Client: The target is a LytTR family DNA-binding domain-containing protein from Bacilli: MQDEIINNLKYCYDSIIKQKKYAKSLFKFSVNSTTYFIDINDILFIESSHIPHLLTLATVDSKYNFYGKISDIDKDYENLYKISRSCLVNPQNIKKIEFNKREIYLKENFVKKFSLSKSKFLKAYQP

The starting nanobody is: EVQLVESGGGVVQPGGSLRLSCVASRITFRSFFMAWYRQTPGNQRDWLATIINPELISYADSVKGRFTVSRDNAKNTVYLQMNSLRPEDTALYYCRDIEKDYWGQGTLVTVSS

In silico complex, binder last:
Amino acid sequence: MQDEIINNLKYCYDSIIKQKKYAKSLFKFSVNSTTYFIDINDILFIESSHIPHLLTLATVDSKYNFYGKISDIDKDYENLYKISRSCLVNPQNIKKIEFNKREIYLKENFVKKFSLSKSKFLKAYQP
Amino acid sequence: EVQLVESGGGVVQPGGSLRLSCVASRITFRSFFMAWYRQTPGNQRDWLATIINPELISYADSVKGRFTVSRDNAKNTVYLQMNSLRPEDTALYYCRDIEKDYWGQGTLVTVSS
Repeated sequence: MQDEIINNLKYCYDSIIKQKKYAKSLFKFSVNSTTYFIDINDILFIESSHIPHLLTLATVDSKYNFYGKISDIDKDYENLYKISRSCLVNPQNIKKIEFNKREIYLKENFVKKFSLSKSKFLKAYQP
Repeated sequence: EVQLVESGGGVVQPGGSLRLSCVASRITFRSFFMAWYRQTPGNQRDWLATIINPELISYADSVKGRFTVSRDNAKNTVYLQMNSLRPEDTALYYCRDIEKDYWGQGTLVTVSS
């Protein structure tokens, strides 16, 4: 009887941990009344557009536009790396870094500039 | 706060192999840009290898072909496989989170006959 309670608590705990891990792998955004959930592993970048607060998210096969702030996403999503004030990338999808041009090459041939402040750190990648 | 702990060092004969591990603490941070260094007494720490992801790895010329870096993000662990060890590889080996500039305390590797 007490053993059944302990086993049920262990099962609930394991389910909670699995659910938290799965939720951490999803990026959530809304467009109008529709909510989207994107696997972060598929995300290449999220960046500002020329329209204030309108962000572009690119995956390996799709693009999405939604309202938000880069700084909020940087704070909320530890799996994404801010390379400039206007751009987050997923480091798992980086293919090449060109330091002299301050460019990061991503899967699907996307190229994004990183800020000068990141040059010091990224240059240490090749001491 | 992230803590890095290296392990796997020891004494080995020339031509031998060792595998070093670097475990990041349970703090939830991802360390995206990880590197291995080594240091002999009286000298600066020498860069050996850096890993971002399995397709973006670089090595110092002195270890290329003999050392292999890898990582297991699920375990927050970075590895350094060292093959064909030579007496000049004797050093204290460190892992580093490059962006956050965190260092481990090091693990000693001694290569002697």

How does it sit?

Consultant: Every structure and outcome here is computed, with no measurement behind it. Numbering is sequential along each chain, not an antibody scheme.

In CDR1, Phe32 rests on target Asn79, Tyr81 and Pro91, and Phe33 on target Tyr81, Phe121 and Leu122. CDR2 covers target Ile94, Ile97 and Tyr125, with its Asn53 hydrogen-bonding to the backbone of target Pro91 and Ile94. CDR3 reaches target Tyr81 and the helical residues Lys118, Phe121 and Ala124.

Client: The first candidate is F32N, replacing that ring against target Asn79, Tyr81 and Pro91. Is its predicted tag better, worse or tie?

Consultant: Worse, by far. No reliable pose emerges, possibly because a small polar amide cannot replace the ring's packing.

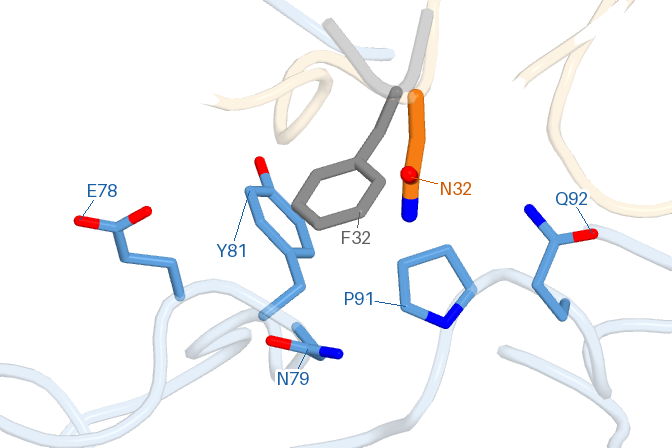
F32N overlaid on the earlier pose, with the old side chain gray, the new one orange, and target residues including Asn79, Tyr81 and Pro91 blue. Here and below, any dashes link polar atoms that lie close in one sampled model; the description keeps to bonds found in a majority of the models.

Client: Binder Thr28 in CDR1 hydrogen-bonds to target Glu78. Should T28K go into affinity maturation?

Consultant: Optional; predicted binding is about the same, so the starting design stays. Lysine only grazes target Glu78: a nearby opposite charge does not guarantee a salt bridge.

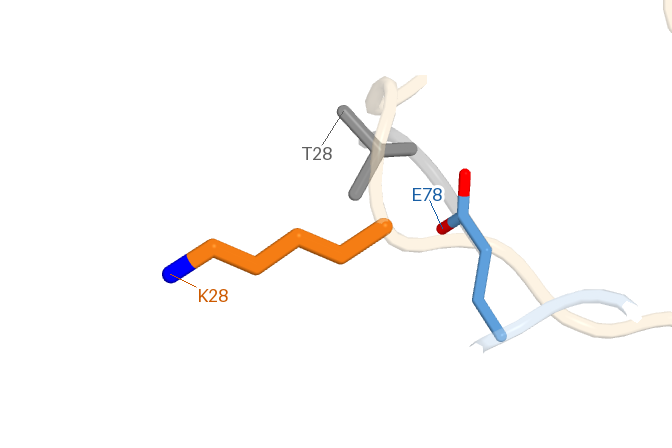
T28K beside target Glu78.

Client: CDR2's Ile52 lies against target Tyr125. Claim: I52V binds better than the running best. Agree or disagree?

Consultant: Agree, it is predicted to bind better, and it becomes the running best. Valine, one carbon smaller, still meets target Tyr125, so the contacts don't explain the gain.

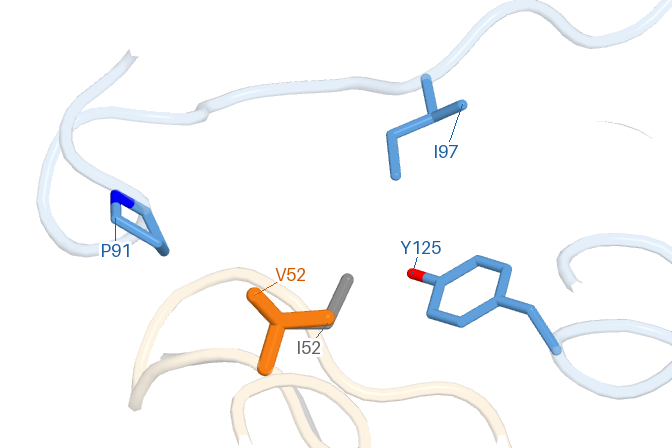
I52V with target Pro91, Ile97 and Tyr125.

Client: Binder Phe32 now touches target Leu80 as well as Asn79, Tyr81 and Pro91. Does F32D hold on more tightly?

Consultant: Seemingly not; its modelled grip loosens greatly. The binder has no convincing placement, perhaps because burying a charge against this partly nonpolar patch is costly.

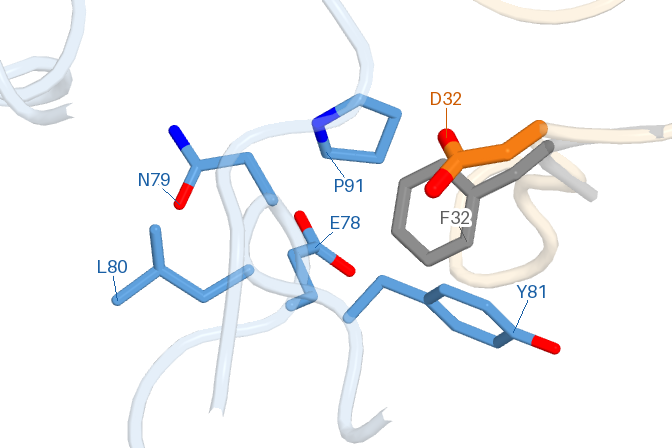
F32D overlaid on the earlier pose, near target Leu80, Tyr81 and Pro91.

Client: CDR1's Arg30 forms a salt bridge with target Asp74, hydrogen-bonds to the backbone of Asp74 and Leu80, and leans on Glu78. Does swapping in R30Y change the hold?

Consultant: Yes, it is predicted to lose hold. Tyrosine instead touches target Asn79 and hydrogen-bonds to Gln92. Binder Val52 gains contact with target Pro91, and binder Ala74's backbone bonds to target Lys21, but these apparently cannot replace the charged anchor.

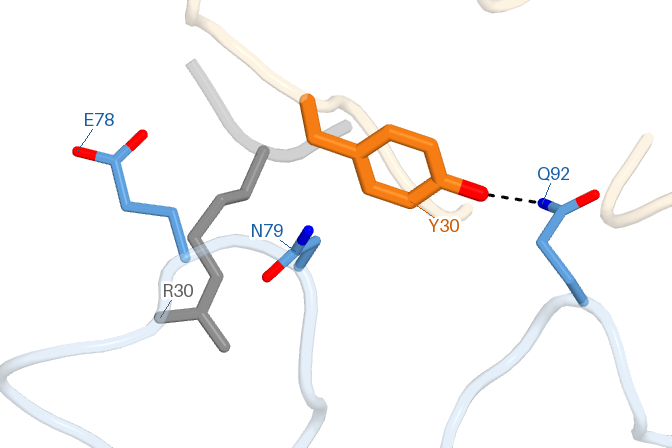
R30Y near target Glu78, Asn79 and Gln92, with the old binder overlaid on the new pose.

Client: R30K changes the same arginine, bound to target Asp74 and Leu80. Which tag do the predictions give it?

Consultant: Better, so it joins I52V in the running best. Lysine keeps arginine's contacts and adds a hydrogen bond to the backbone of target Tyr77. Its compact charged tip probably fits well among those carbonyls.

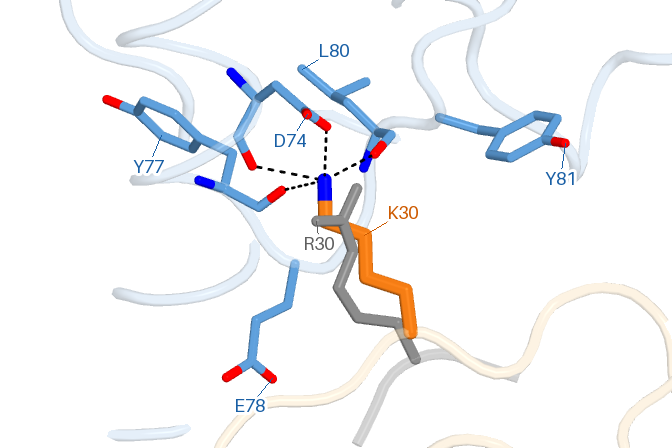
R30K with target Asp74, Tyr77, Glu78 and Leu80.

Client: F32I replaces the binder's ring on target Asn79, Leu80, Tyr81 and Pro91. Does this mutation belong in the maturation round?

Consultant: No; it is expected to undermine binding severely. Isoleucine touches only target Tyr81 and Ile94. Binder Thr28 gains contact with target Glu78, but binder Phe33 loses target Tyr81, and binder Thr50 loses a hydrogen bond to target Tyr125's backbone. Hydrophobicity alone seems insufficient here.

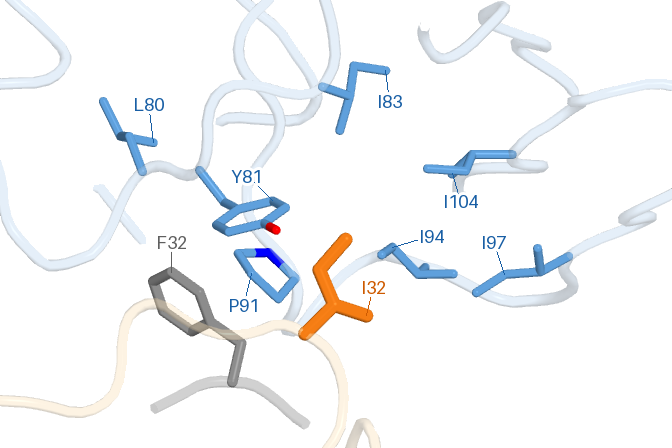
F32I with target Leu80, Tyr81, Pro91 and Ile94.

Client: CDR3's Glu99 lies against target Tyr81 and Phe121, hydrogen-bonds to that tyrosine and pairs with target Lys118. Would you agree that E99L is a better binder?

Consultant: I disagree; computed binding is far worse. Leucine still meets both rings but forfeits the hydrogen bond and salt bridge, which probably position this region. Binder Phe33 also loses both rings, and binder Ile98 loses target Phe121.

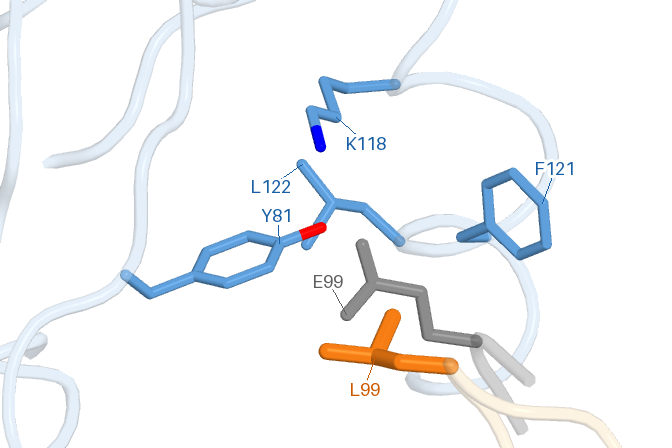
E99L with target Tyr81, Lys118 and Phe121.

Client: CDR2's Leu56 nestles against target Ile94, Ile97 and Tyr125. Does L56V grip more tightly?

Consultant: Apparently not; the predicted grip loosens. Valine keeps target Ile94 and Tyr125 but trades Ile97 for Lys95, suggesting it is too short to fill this hydrophobic patch.

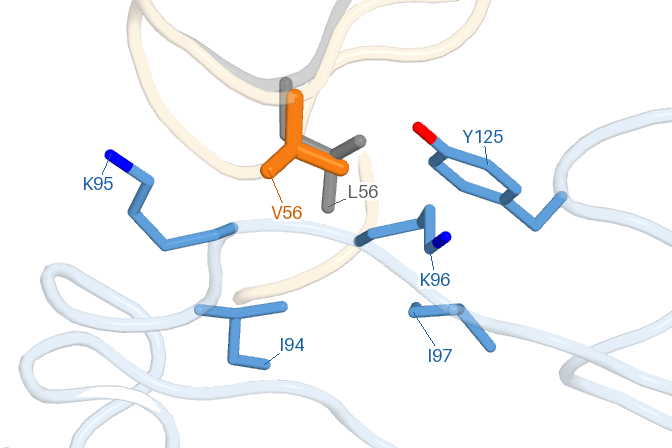
L56V with target Ile94, Lys95, Ile97 and Tyr125.

Client: Binder Lys30 engages target Asp74, Tyr77, Glu78 and Leu80. With K30S, is the hold any different?

Consultant: Yes, it weakens in the model. Serine merely brushes target Glu78, and likely lacks both the reach and the charge for lysine's bonds.

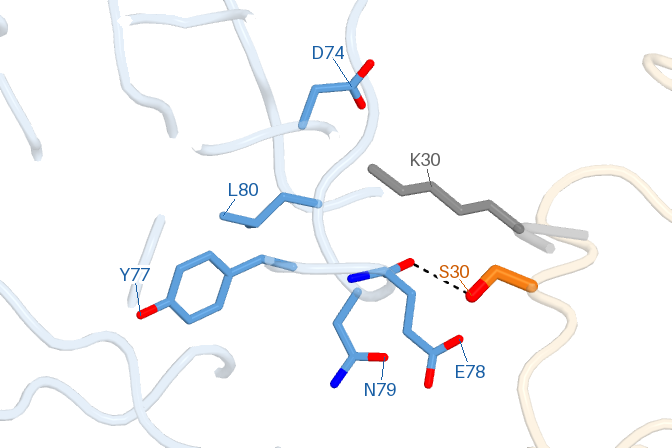
K30S with target Asp74, Tyr77, Glu78 and Leu80.

Client: K30W puts a large aromatic group in place of that lysine on target Asp74. Better, worse or tie?

Consultant: Much worse, by prediction. Tryptophan lies on target Glu78 and Asn79 without the salt bridge or backbone bonds, and binder Ile98 loses target Phe121. Bulk appears to be no substitute for charge.

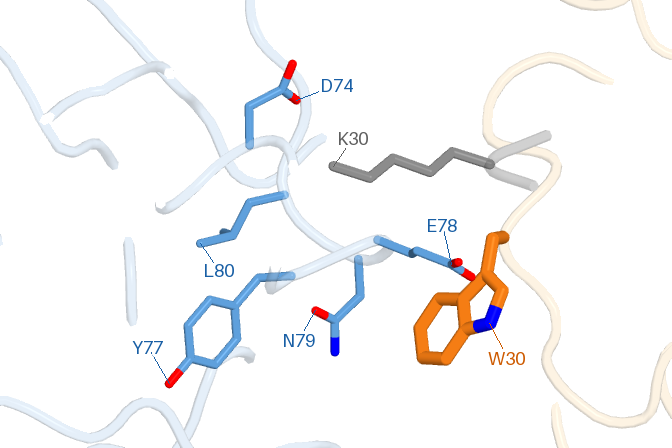
K30W with target Asp74, Glu78 and Asn79.

Client: F32Y adds a hydroxyl to the binder's ring on target Asn79, Leu80, Tyr81 and Pro91. Should it go into maturation?

Consultant: No; it is predicted to weaken binding. Tyrosine keeps most of the packing and adds target Glu78, including a backbone hydrogen bond, but loses Leu80. Binder Ile98 also loses target Phe121. Accommodating the hydroxyl may shift the ring.

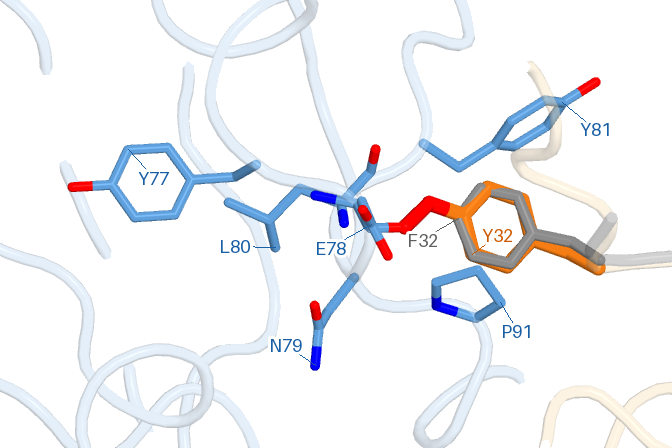
F32Y with target Glu78, Leu80, Tyr81 and Pro91.

Client: CDR3's Ile98 contacts target Phe121, Ala124 and Tyr125. Suppose I claim that I98V beats the running best.

Consultant: I disagree; it is expected to bind far worse. Valine retains only target Ala124, so isoleucine's extra carbon probably provides the reach to the aromatic rings.

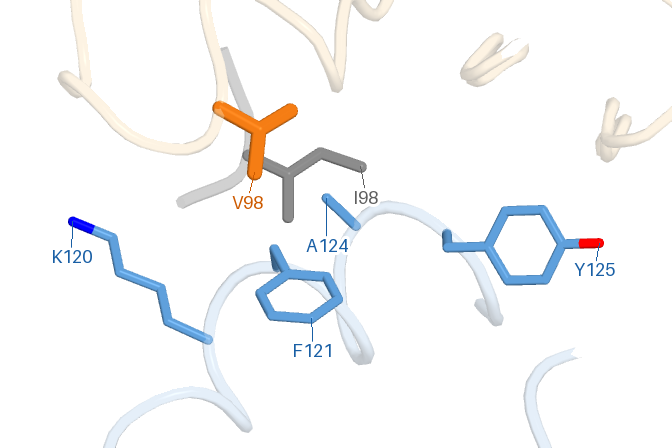
I98V with target Phe121, Ala124 and Tyr125.

Client: F32S removes the binder's ring from target Asn79, Leu80, Tyr81 and Pro91. Is the hold tighter?

Consultant: Seemingly not; the computed hold is far looser. No trustworthy pose remains, plausibly because serine leaves the ring's space unfilled.

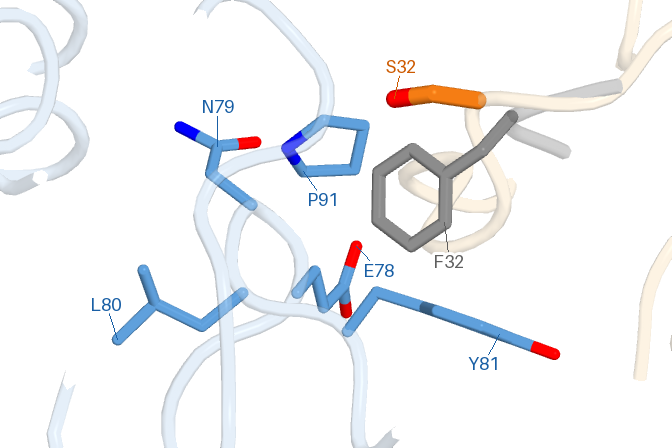
F32S overlaid on the earlier pose, near target Asn79, Leu80, Tyr81 and Pro91.

Client: K30H replaces the binder lysine bonded to target Asp74, Tyr77 and Leu80. Does that swap alter the hold?

Consultant: Yes, the predicted hold slips. Histidine rests on target Glu78 and Asn79 without those bonds, probably because it is shorter and mostly uncharged at neutral pH.

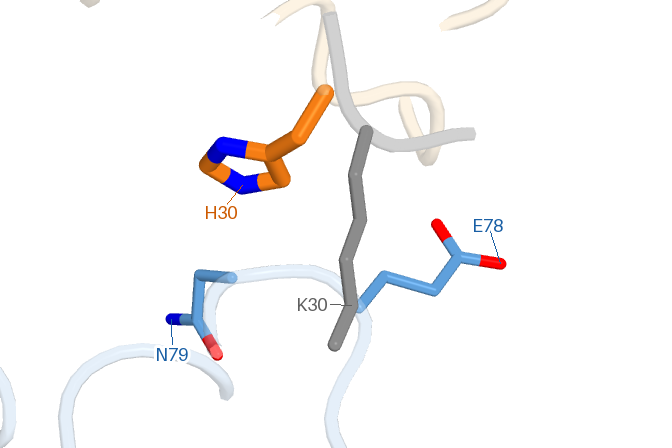
K30H near target Glu78 and Asn79, with the old binder overlaid on the new pose.

Client: CDR1's Phe29 makes no lasting contact with the target. How would you tag F29W?

Consultant: Worse, in predicted binding. Tryptophan makes no consistent contact either, so the interface offers no explanation. The larger ring might disturb the shape of CDR1.

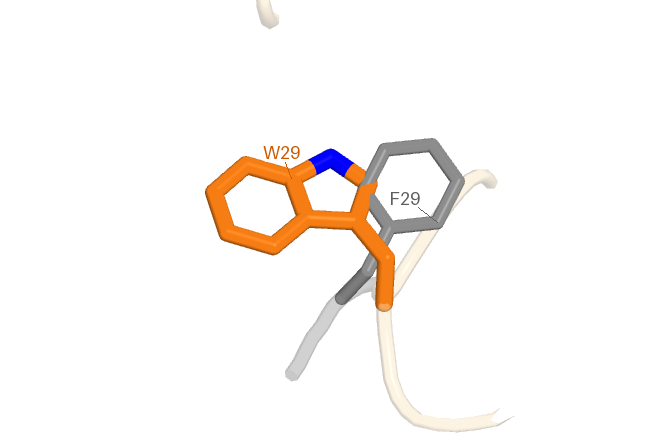
F29W, with no target residue near enough to draw.

Client: Binder Phe33 sits against target Tyr81, Phe121 and Leu122. Should F33Y enter the maturation round?

Consultant: No; modelled binding falls sharply. This candidate cannot be placed with confidence, perhaps because a hydroxyl is poorly tolerated in that hydrophobic cluster.

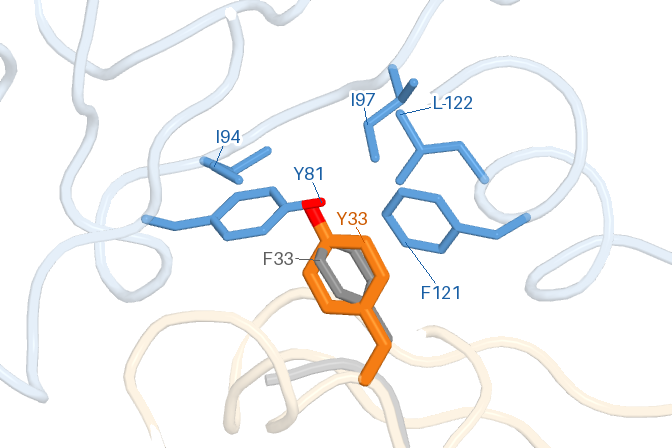
F33Y overlaid on the earlier pose, near target Tyr81, Phe121 and Leu122.

Client: Which design is best overall?

Consultant: The one carrying I52V and R30K. Its predicted binding is far better than the starting design's, though confidence in the modelled interface is moderate.

Its sequence is: EVQLVESGGGVVQPGGSLRLSCVASRITFKSFFMAWYRQTPGNQRDWLATIVNPELISYADSVKGRFTVSRDNAKNTVYLQMNSLRPEDTALYYCRDIEKDYWGQGTLVTVSS

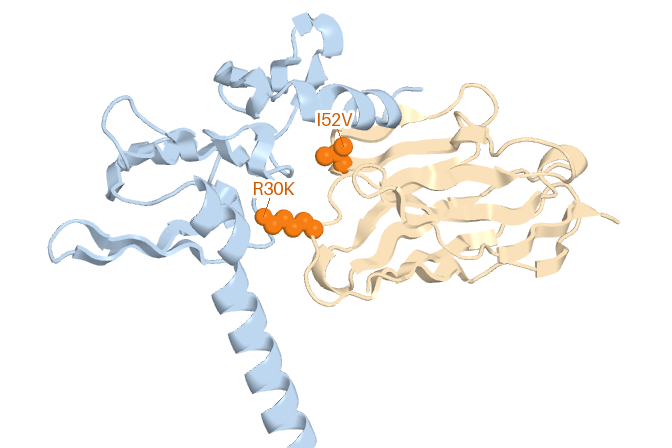
The final complex, with the target pale blue, the binder pale orange, and the R30K and I52V side chains as orange spheres.

Client: What does this target want from a binder?

Consultant: The predictions favor phenylalanine at binder positions 32 and 33, around target Tyr81. They also favor nonpolar side chains with enough reach: binder Leu56 for target Ile97, and binder Ile98 for target Phe121 and Tyr125. At binder position 52, the smaller valine is preferred.

Charged anchors accompany this packing. Binder Lys30 engages target Asp74 and nearby backbone, while binder Glu99 engages target Lys118 and Tyr81. Binder Trp47, Thr50 and Asn53 also make contact, but no candidate tests them.

The predictions argue against removing either charge, shortening binder positions 56 or 98 to valine, replacing the ring at 32, adding a hydroxyl at 32 or 33, or enlarging 29 to tryptophan.